Side-chain substitutions in a minibinder for ribosomal protein uL23

The target was large ribosomal subunit protein uL23 from unclassified Mycoplasmatales.

Target sequence: MIIQKPILSEKSKLIHQNNNNVYSFYVLPSANKYQIKDALQKMFQVKIKKIRTSRQKPVLQKTKYLQKLPGKIYTKPSKKAFIELSSGQKLPNIFQE

Starting binder sequence: SDEQREVVRNYKYEAEREIREYLEEVRENPSIELVEEILIEVEFLESFTEYMVKYLREKGSPQARELERLLREVRRAIEELIRILRRLQ

The two are predicted to dock like this:
Amino acid sequence: MIIQKPILSEKSKLIHQNNNNVYSFYVLPSANKYQIKDALQKMFQVKIKKIRTSRQKPVLQKTKYLQKLPGKIYTKPSKKAFIELSSGQKLPNIFQE
Amino acid sequence: SDEQREVVRNYKYEAEREIREYLEEVRENPSIELVEEILIEVEFLESFTEYMVKYLREKGSPQARELERLLREVRRAIEELIRILRRLQ
């Protein structure tokens, strides 16, 4: 699936607070901006004004199910997508509430 | 809306297929490394399914129930993967 999960980092929370119509997702590294935009617009029935993508170096993945294996870490290539919705549209705020 | 219903149906179909394929792959060649990799992927699927459920509930969409059922299926798959991992350790 092109859209993998919303980004919950403190940096993403700060970006959202500064621009409350901006959201971030981890996406398939092979997906281009058009594929990501189309998937999100269809999935959430929103209009995306702006989209930016950023390739990520493999990062340490925090997992709730593998916590008993210290020193064993999963890293995965990923791409971040930052989307700005058209005015008057919202997605769920997953940082709280 | 008919479009949202189709998106939810396609998402559910793809997620169920991915779960089946992951579990089949683990059963064919069980290893600690493979199960750990797949468990992380299924945790991603759990996270996004939770987000979709939250979105659909906020819209008052009856499609939330479809994805709630999927979420339970994803969580059962996670439990199975954990059981397999414990047997390999």

All structures and effects on binding described here were computed rather than measured.

The first mutant, Ser1Phe, replaced the binder's N-terminal serine, which hydrogen-bonded to target Gln45. It was predicted to render the binder less potent, and the starting design remained the baseline, the best design so far. No reliable binding arrangement emerged, possibly because a phenyl ring could not replace the polar contact.

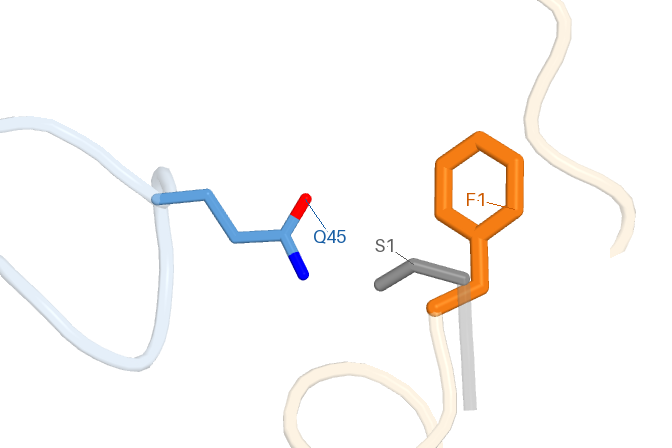
Ser1Phe beside target Gln45, with the old side chain gray, the new one orange and target residues blue. Only one of the repeated predictions is pictured each time, with dashes for its possible hydrogen bonds; the text goes by what most predictions agree on, which may be fewer bonds.

Val7Tyr altered a residue in the binder's first helix that lay against target Lys42 and Met43. With this substitution, binding was predicted to be far better. The tyrosine touched target Ala39 and Met43, while binder Gln4 gained a hydrogen bond to the Met43 backbone and binder Glu18 lost one to target Met1. The larger ring probably covered this target helix more fully. The mutant became the baseline.

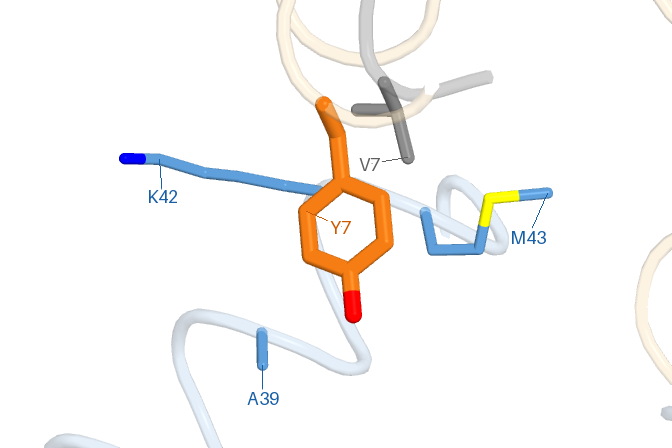
Val7Tyr with target Ala39, Lys42 and Met43.

Tyr51Phe removed a hydroxyl from the binder's second helix. The tyrosine nestled among target Pro6, Phe25, Phe44, Pro92 and Ile94 and hydrogen-bonded to the Pro92 backbone. Contact with the target was expected to weaken greatly. Phenylalanine kept the same nonpolar neighbors but lost the hydrogen bond, suggesting that this pocket needed a polar anchor as well as a ring.

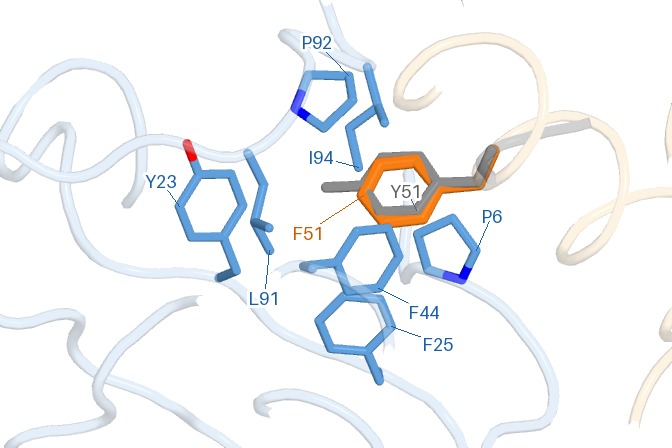
Tyr51Phe among target Pro6, Phe25, Phe44, Pro92 and Ile94.

The next mutant combined Glu43Leu with Tyr51Met in that pocket. Binder Glu43 lay against target Thr63 and Tyr65 and hydrogen-bonded to Thr63 and the Lys64 backbone. Modelled engagement faded sharply. Leucine touched only Tyr65, and methionine stayed in the pocket without bonding to Pro92. Lost hydrogen bonds at either site could have been responsible.

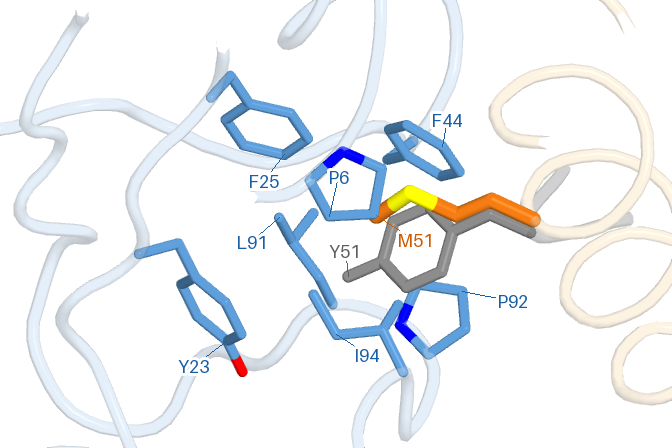
Tyr51Met among target Phe25, Phe44, Leu91, Pro92 and Ile94.

Glu14Trp and Leu39Trp enlarged binder residues that rested on target Met1 and Leu66, respectively. The baseline was predicted to be much the better binder. The mutant could not be placed confidently on the target; one or both indole rings may have been too bulky.

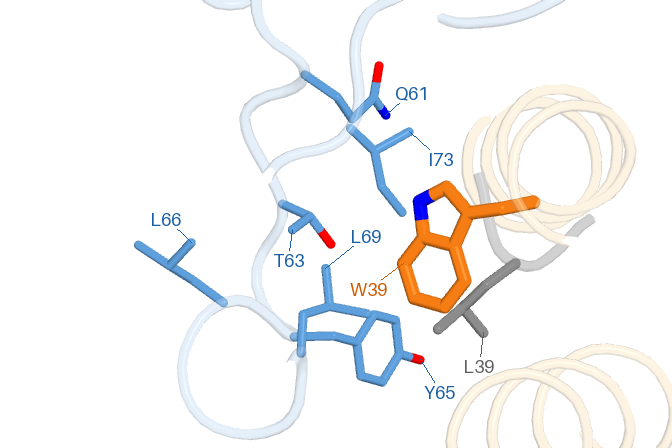
Leu39Trp near target Thr63, Tyr65, Leu66 and Leu69.

Tyr55Arg was paired with Glu58Pro. Binder Tyr55 contacted target Phe44 and Pro92 and hydrogen-bonded to the Phe44 backbone, whereas Glu58 only grazed Pro92. Computed binding was far down against the baseline, with no dependable model of the complex. Losing the aromatic ring may have mattered, as may placing proline, which lacks a backbone NH, in a helix.

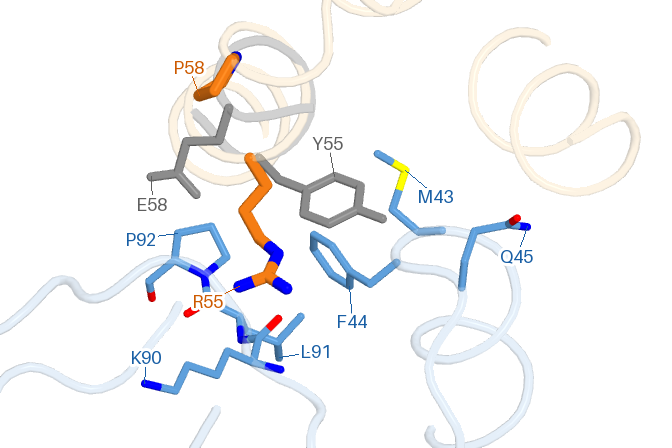
Tyr55Arg and Glu58Pro, overlaid on the baseline's pose, near target Phe44, Gln45 and Pro92.

Leu39Ile changed only the branching of a binder side chain touching target Leu66. It rendered the binder neither more nor less potent in the prediction. Isoleucine kept that contact, presumably because its size and hydrophobicity were similar. The baseline retained leucine.

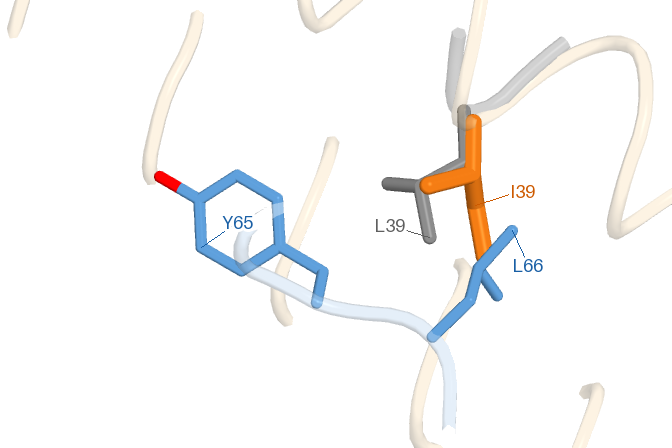
Leu39Ile with target Tyr65 and Leu66.

Glu43Arg reversed the binder charge beside target Thr63, Lys64 and Tyr65, while Lys54Gly removed a side chain from a residue that touched target Pro92 and hydrogen-bonded to the Asn93 backbone. With both made, binding was expected to be far poorer. The binder's placement became uncertain. Arginine could not accept hydrogen bonds as glutamate had, and glycine may have loosened the helix.

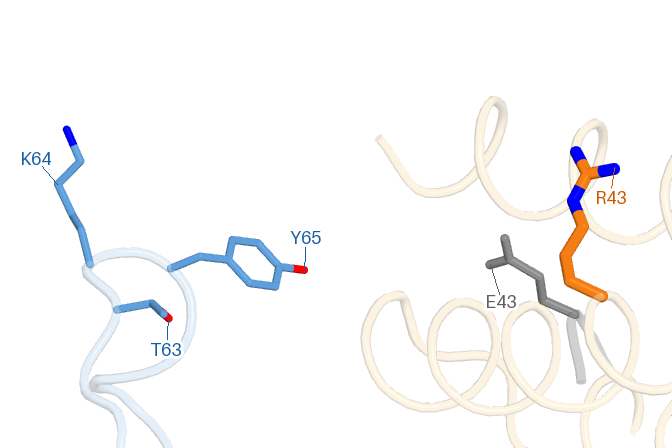
Glu43Arg beside target Thr63, Lys64 and Tyr65.

Ile40Val shortened a binder residue lying against target Gln61, Thr63 and Tyr74, and the accompanying Tyr55Trp enlarged the ring beside target Phe44 and Pro92. Contact was predicted to weaken markedly. No trustworthy complex was obtained, so reduced packing at position 40 could not be distinguished from a poor fit at 55.

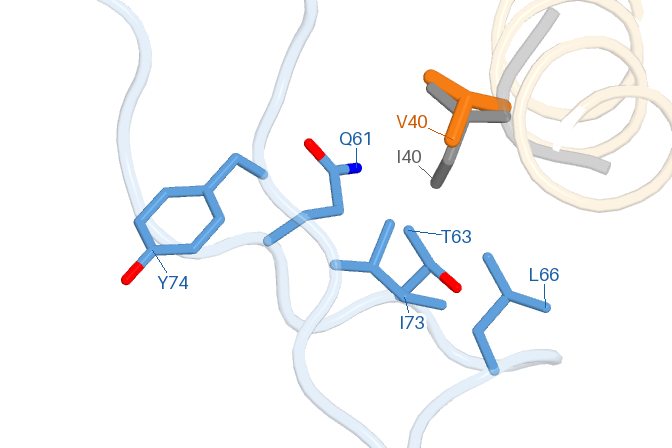
Ile40Val near target Gln61, Thr63, Leu66 and Tyr74.

Leu56Asp replaced a binder leucine that rested on target Met43. The mutant's predicted engagement fell steeply, and it found no convincing position on the target. A carboxylate was probably ill suited to this nonpolar contact, and aspartate also tends to destabilize helices.

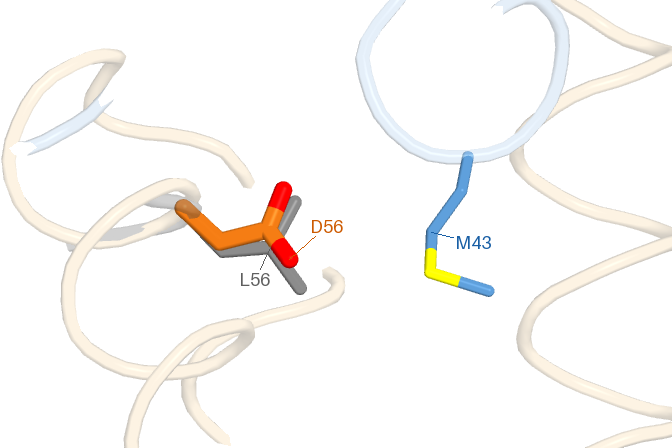
Leu56Asp beside target Met43.

Glu43Asp and Phe44Ala shortened neighboring binder residues. The glutamate hydrogen-bonded to target Thr63 and Lys64, and the phenylalanine touched target Gln4, Lys5, Gln61 and Lys76. The baseline was expected to remain the better binder. Aspartate kept the Thr63 bond but not the one to the Lys64 backbone, and alanine merely brushed Gln4 and Lys5. Both seemed to lack reach.

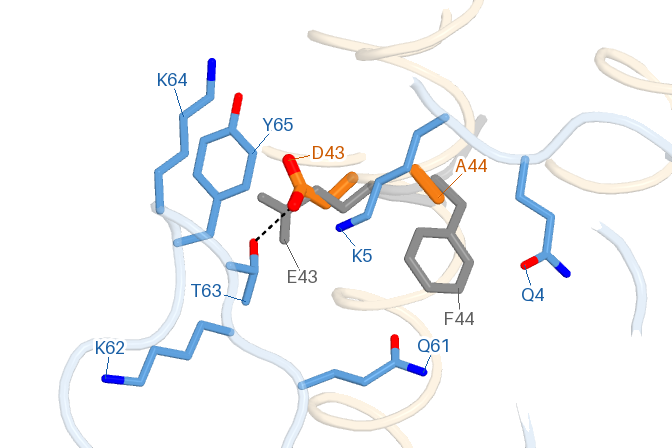
Glu43Asp and Phe44Ala with target Gln4, Lys5, Thr63, Lys64 and Tyr65.

Phe48Tyr added a hydroxyl to a binder ring touching target Ile3 and Phe44, while Tyr51Asn replaced the ring in the Pro92 pocket. Predicted binding was well down on the baseline, and no arrangement was well supported. Asparagine was probably too short to fill the pocket, although the effect of Phe48Tyr was not isolated.

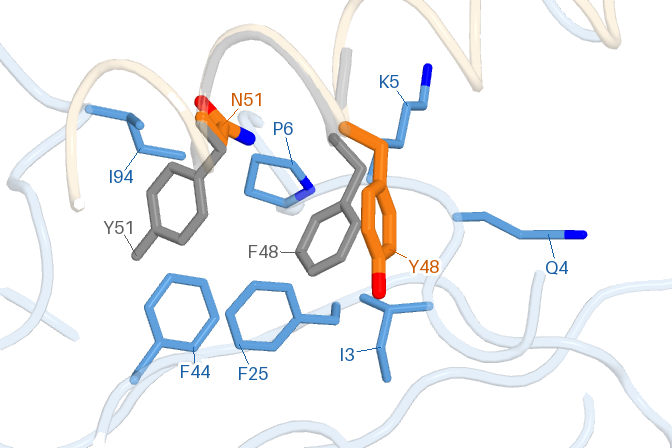
Phe48Tyr and Tyr51Asn, overlaid on the baseline's pose, near target Ile3, Pro6, Phe25 and Phe44.

Phe44Trp and Phe48Met changed two binder rings, the first against target Gln4, Lys5, Gln61 and Lys76, the second against target Ile3 and Phe44. Together they were predicted to render the binder more potent. Tryptophan kept the old contacts, added target Tyr26, Val59 and Ser78, and hydrogen-bonded to Gln61. Methionine additionally reached target Gln4, Lys5 and Met43, though binder Val8, Leu45 and Leu56 lost their contacts. A broader ring and a flexible neighbor plausibly fitted better, but neither could be credited alone. This mutant, still carrying Tyr7, became the baseline.

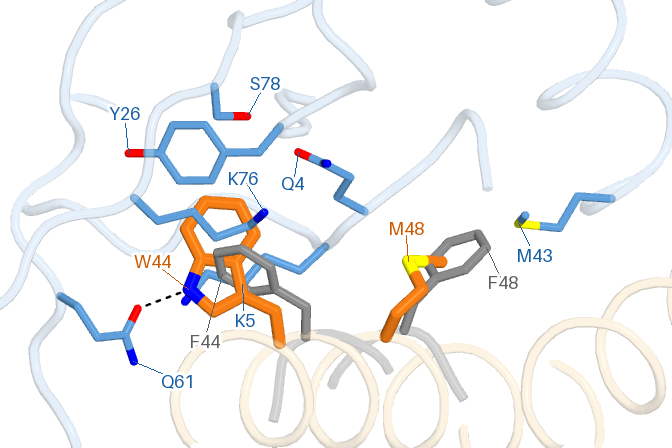
Phe44Trp and Phe48Met with target Gln4, Lys5, Tyr26, Met43, Gln61, Lys76 and Ser78.

Glu28Arg and Met52Leu followed. Binder Glu28 had no lasting contact with the target, and Met52 touched target Met43. With both substitutions, binding was expected to be poorer. Arginine likewise made no steady contact, and leucine touched target Phe44 as well as Met43, so the contacts did not explain the decline.

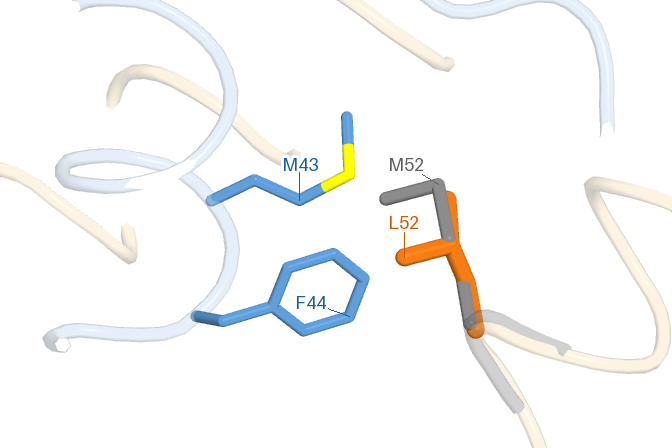
Met52Leu with target Met43 and Phe44.

Glu43Ile, on its own, replaced the binder carboxylate that hydrogen-bonded to target Thr63 and the Lys64 backbone. Contact was predicted to weaken substantially. Isoleucine touched only target Tyr65, and binder Glu36 lost its contacts, including a salt bridge to target Lys72. Consistent with the other substitutions here, this target loop appeared to need a hydrogen-bond acceptor with glutamate's reach.

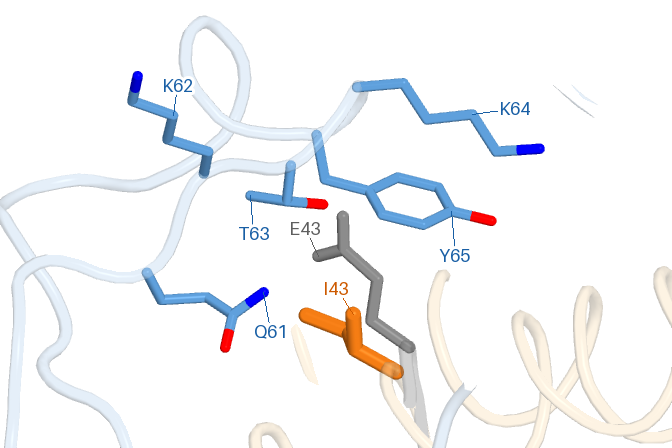
Glu43Ile beside target Thr63, Lys64 and Tyr65.

Glu50Asp shortened a binder residue that only skimmed target Lys64. The mutant's modelled engagement faded. Aspartate made no persistent contact, and binder Trp44 no longer touched target Val59. So marginal an original contact explained little, though aspartate's lower helix propensity may have contributed.

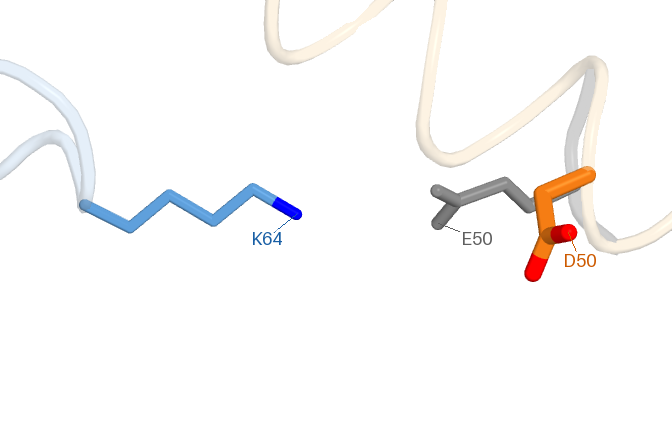
Glu50Asp near target Lys64.

Glu36Trp and Glu46Leu replaced two acidic binder residues. Glu36 touched target Leu66 and Tyr74 and formed a salt bridge with Lys72; Glu46 paired with target Lys64 and hydrogen-bonded to Tyr65. The baseline was predicted to be the better binder. Tryptophan spread over target Leu66, Leu69, Pro70 and Ile73, and leucine touched Tyr65, but this packing apparently did not offset the lost polar interactions.

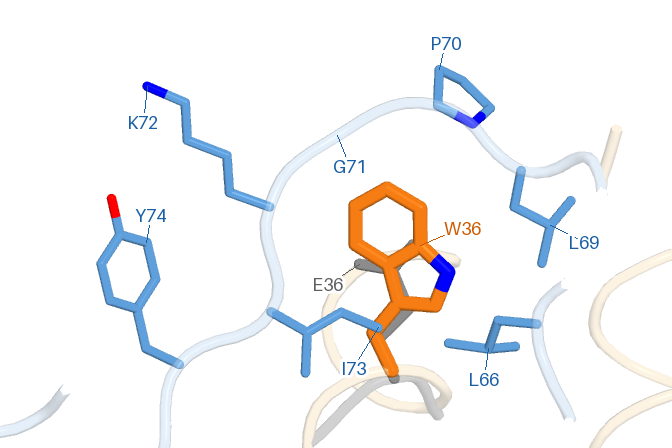
Glu36Trp with target Leu66, Leu69, Pro70, Lys72 and Ile73.

Tyr51Lys exchanged the binder tyrosine lodged among target Pro6, Phe25, Phe44, Pro92 and Ile94 for a charged chain. Computed binding was far down against the baseline, without a credible bound arrangement. Lysine could donate a hydrogen bond, but it lacked the ring and would probably have buried a charge among nonpolar groups.

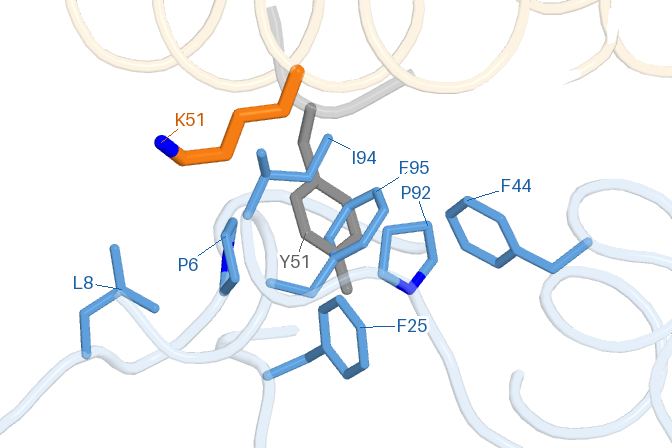
Tyr51Lys among target Pro6, Phe25, Phe44, Pro92 and Ile94.

Glu50His altered the binder's glancing contact with target Lys64, and Tyr55Gly removed the ring beside target Phe44 and Pro92. The pair was predicted to render the binder far less potent, and its position on the target was unresolved. Losing the tyrosine's packing and hydrogen bond seemed the likelier cause, though histidine may have contributed.

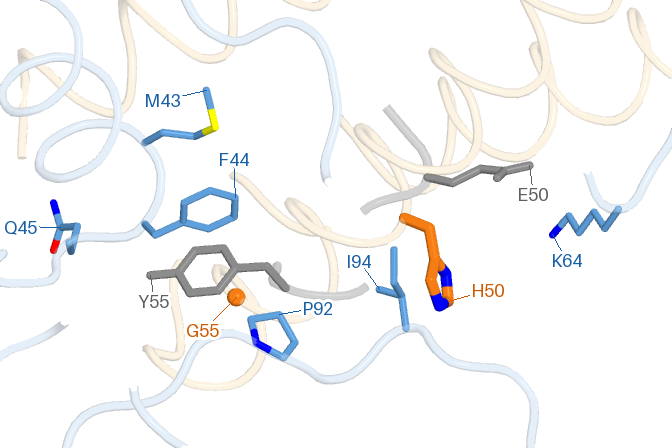
Glu50His and Tyr55Gly near target Lys64, Phe44 and Pro92.

The best design overall carried Val7Tyr, Phe44Trp and Phe48Met. It had a confidently modelled interface and was predicted to bind far better than the starting design.

Final binder sequence: SDEQREYVRNYKYEAEREIREYLEEVRENPSIELVEEILIEVEWLESMTEYMVKYLREKGSPQARELERLLREVRRAIEELIRILRRLQ

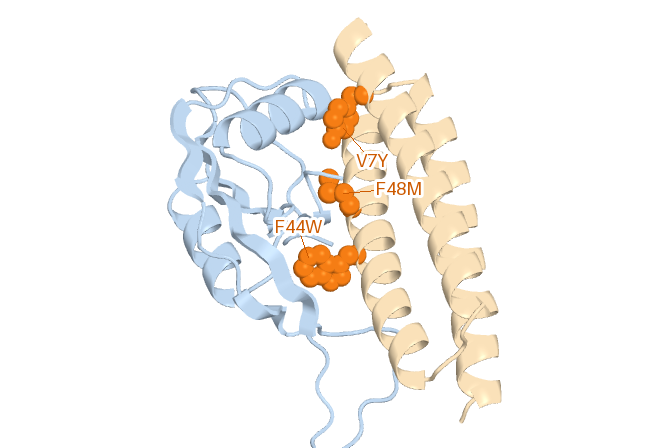
The final complex, with the target pale blue, the binder pale orange and the substituted side chains as orange spheres.

The predictions favored an interface carried mainly by the binder's second helix. Position 51 called for tyrosine, with both its ring and its hydrogen bond to the target Pro92 backbone. Position 43 called for glutamate, long enough to bond with target Thr63 and the Lys64 backbone. Added bulk was favored as tyrosine at 7, against target Ala39 and Met43, and as tryptophan at 44, near target Tyr26 and Gln61, in combination with methionine at 48. Position 39 accepted leucine or isoleucine. Evidence from paired substitutions only also supported keeping Tyr55 and the glutamates at 36 and 46, which faced target lysines.

The predictions disfavored trading hydrogen bonds or salt bridges for nonpolar contact, placing charges at binder positions 51 or 56, and shortening Glu50. Mutants that put glycine or proline into the second helix also fared badly, although each carried another substitution.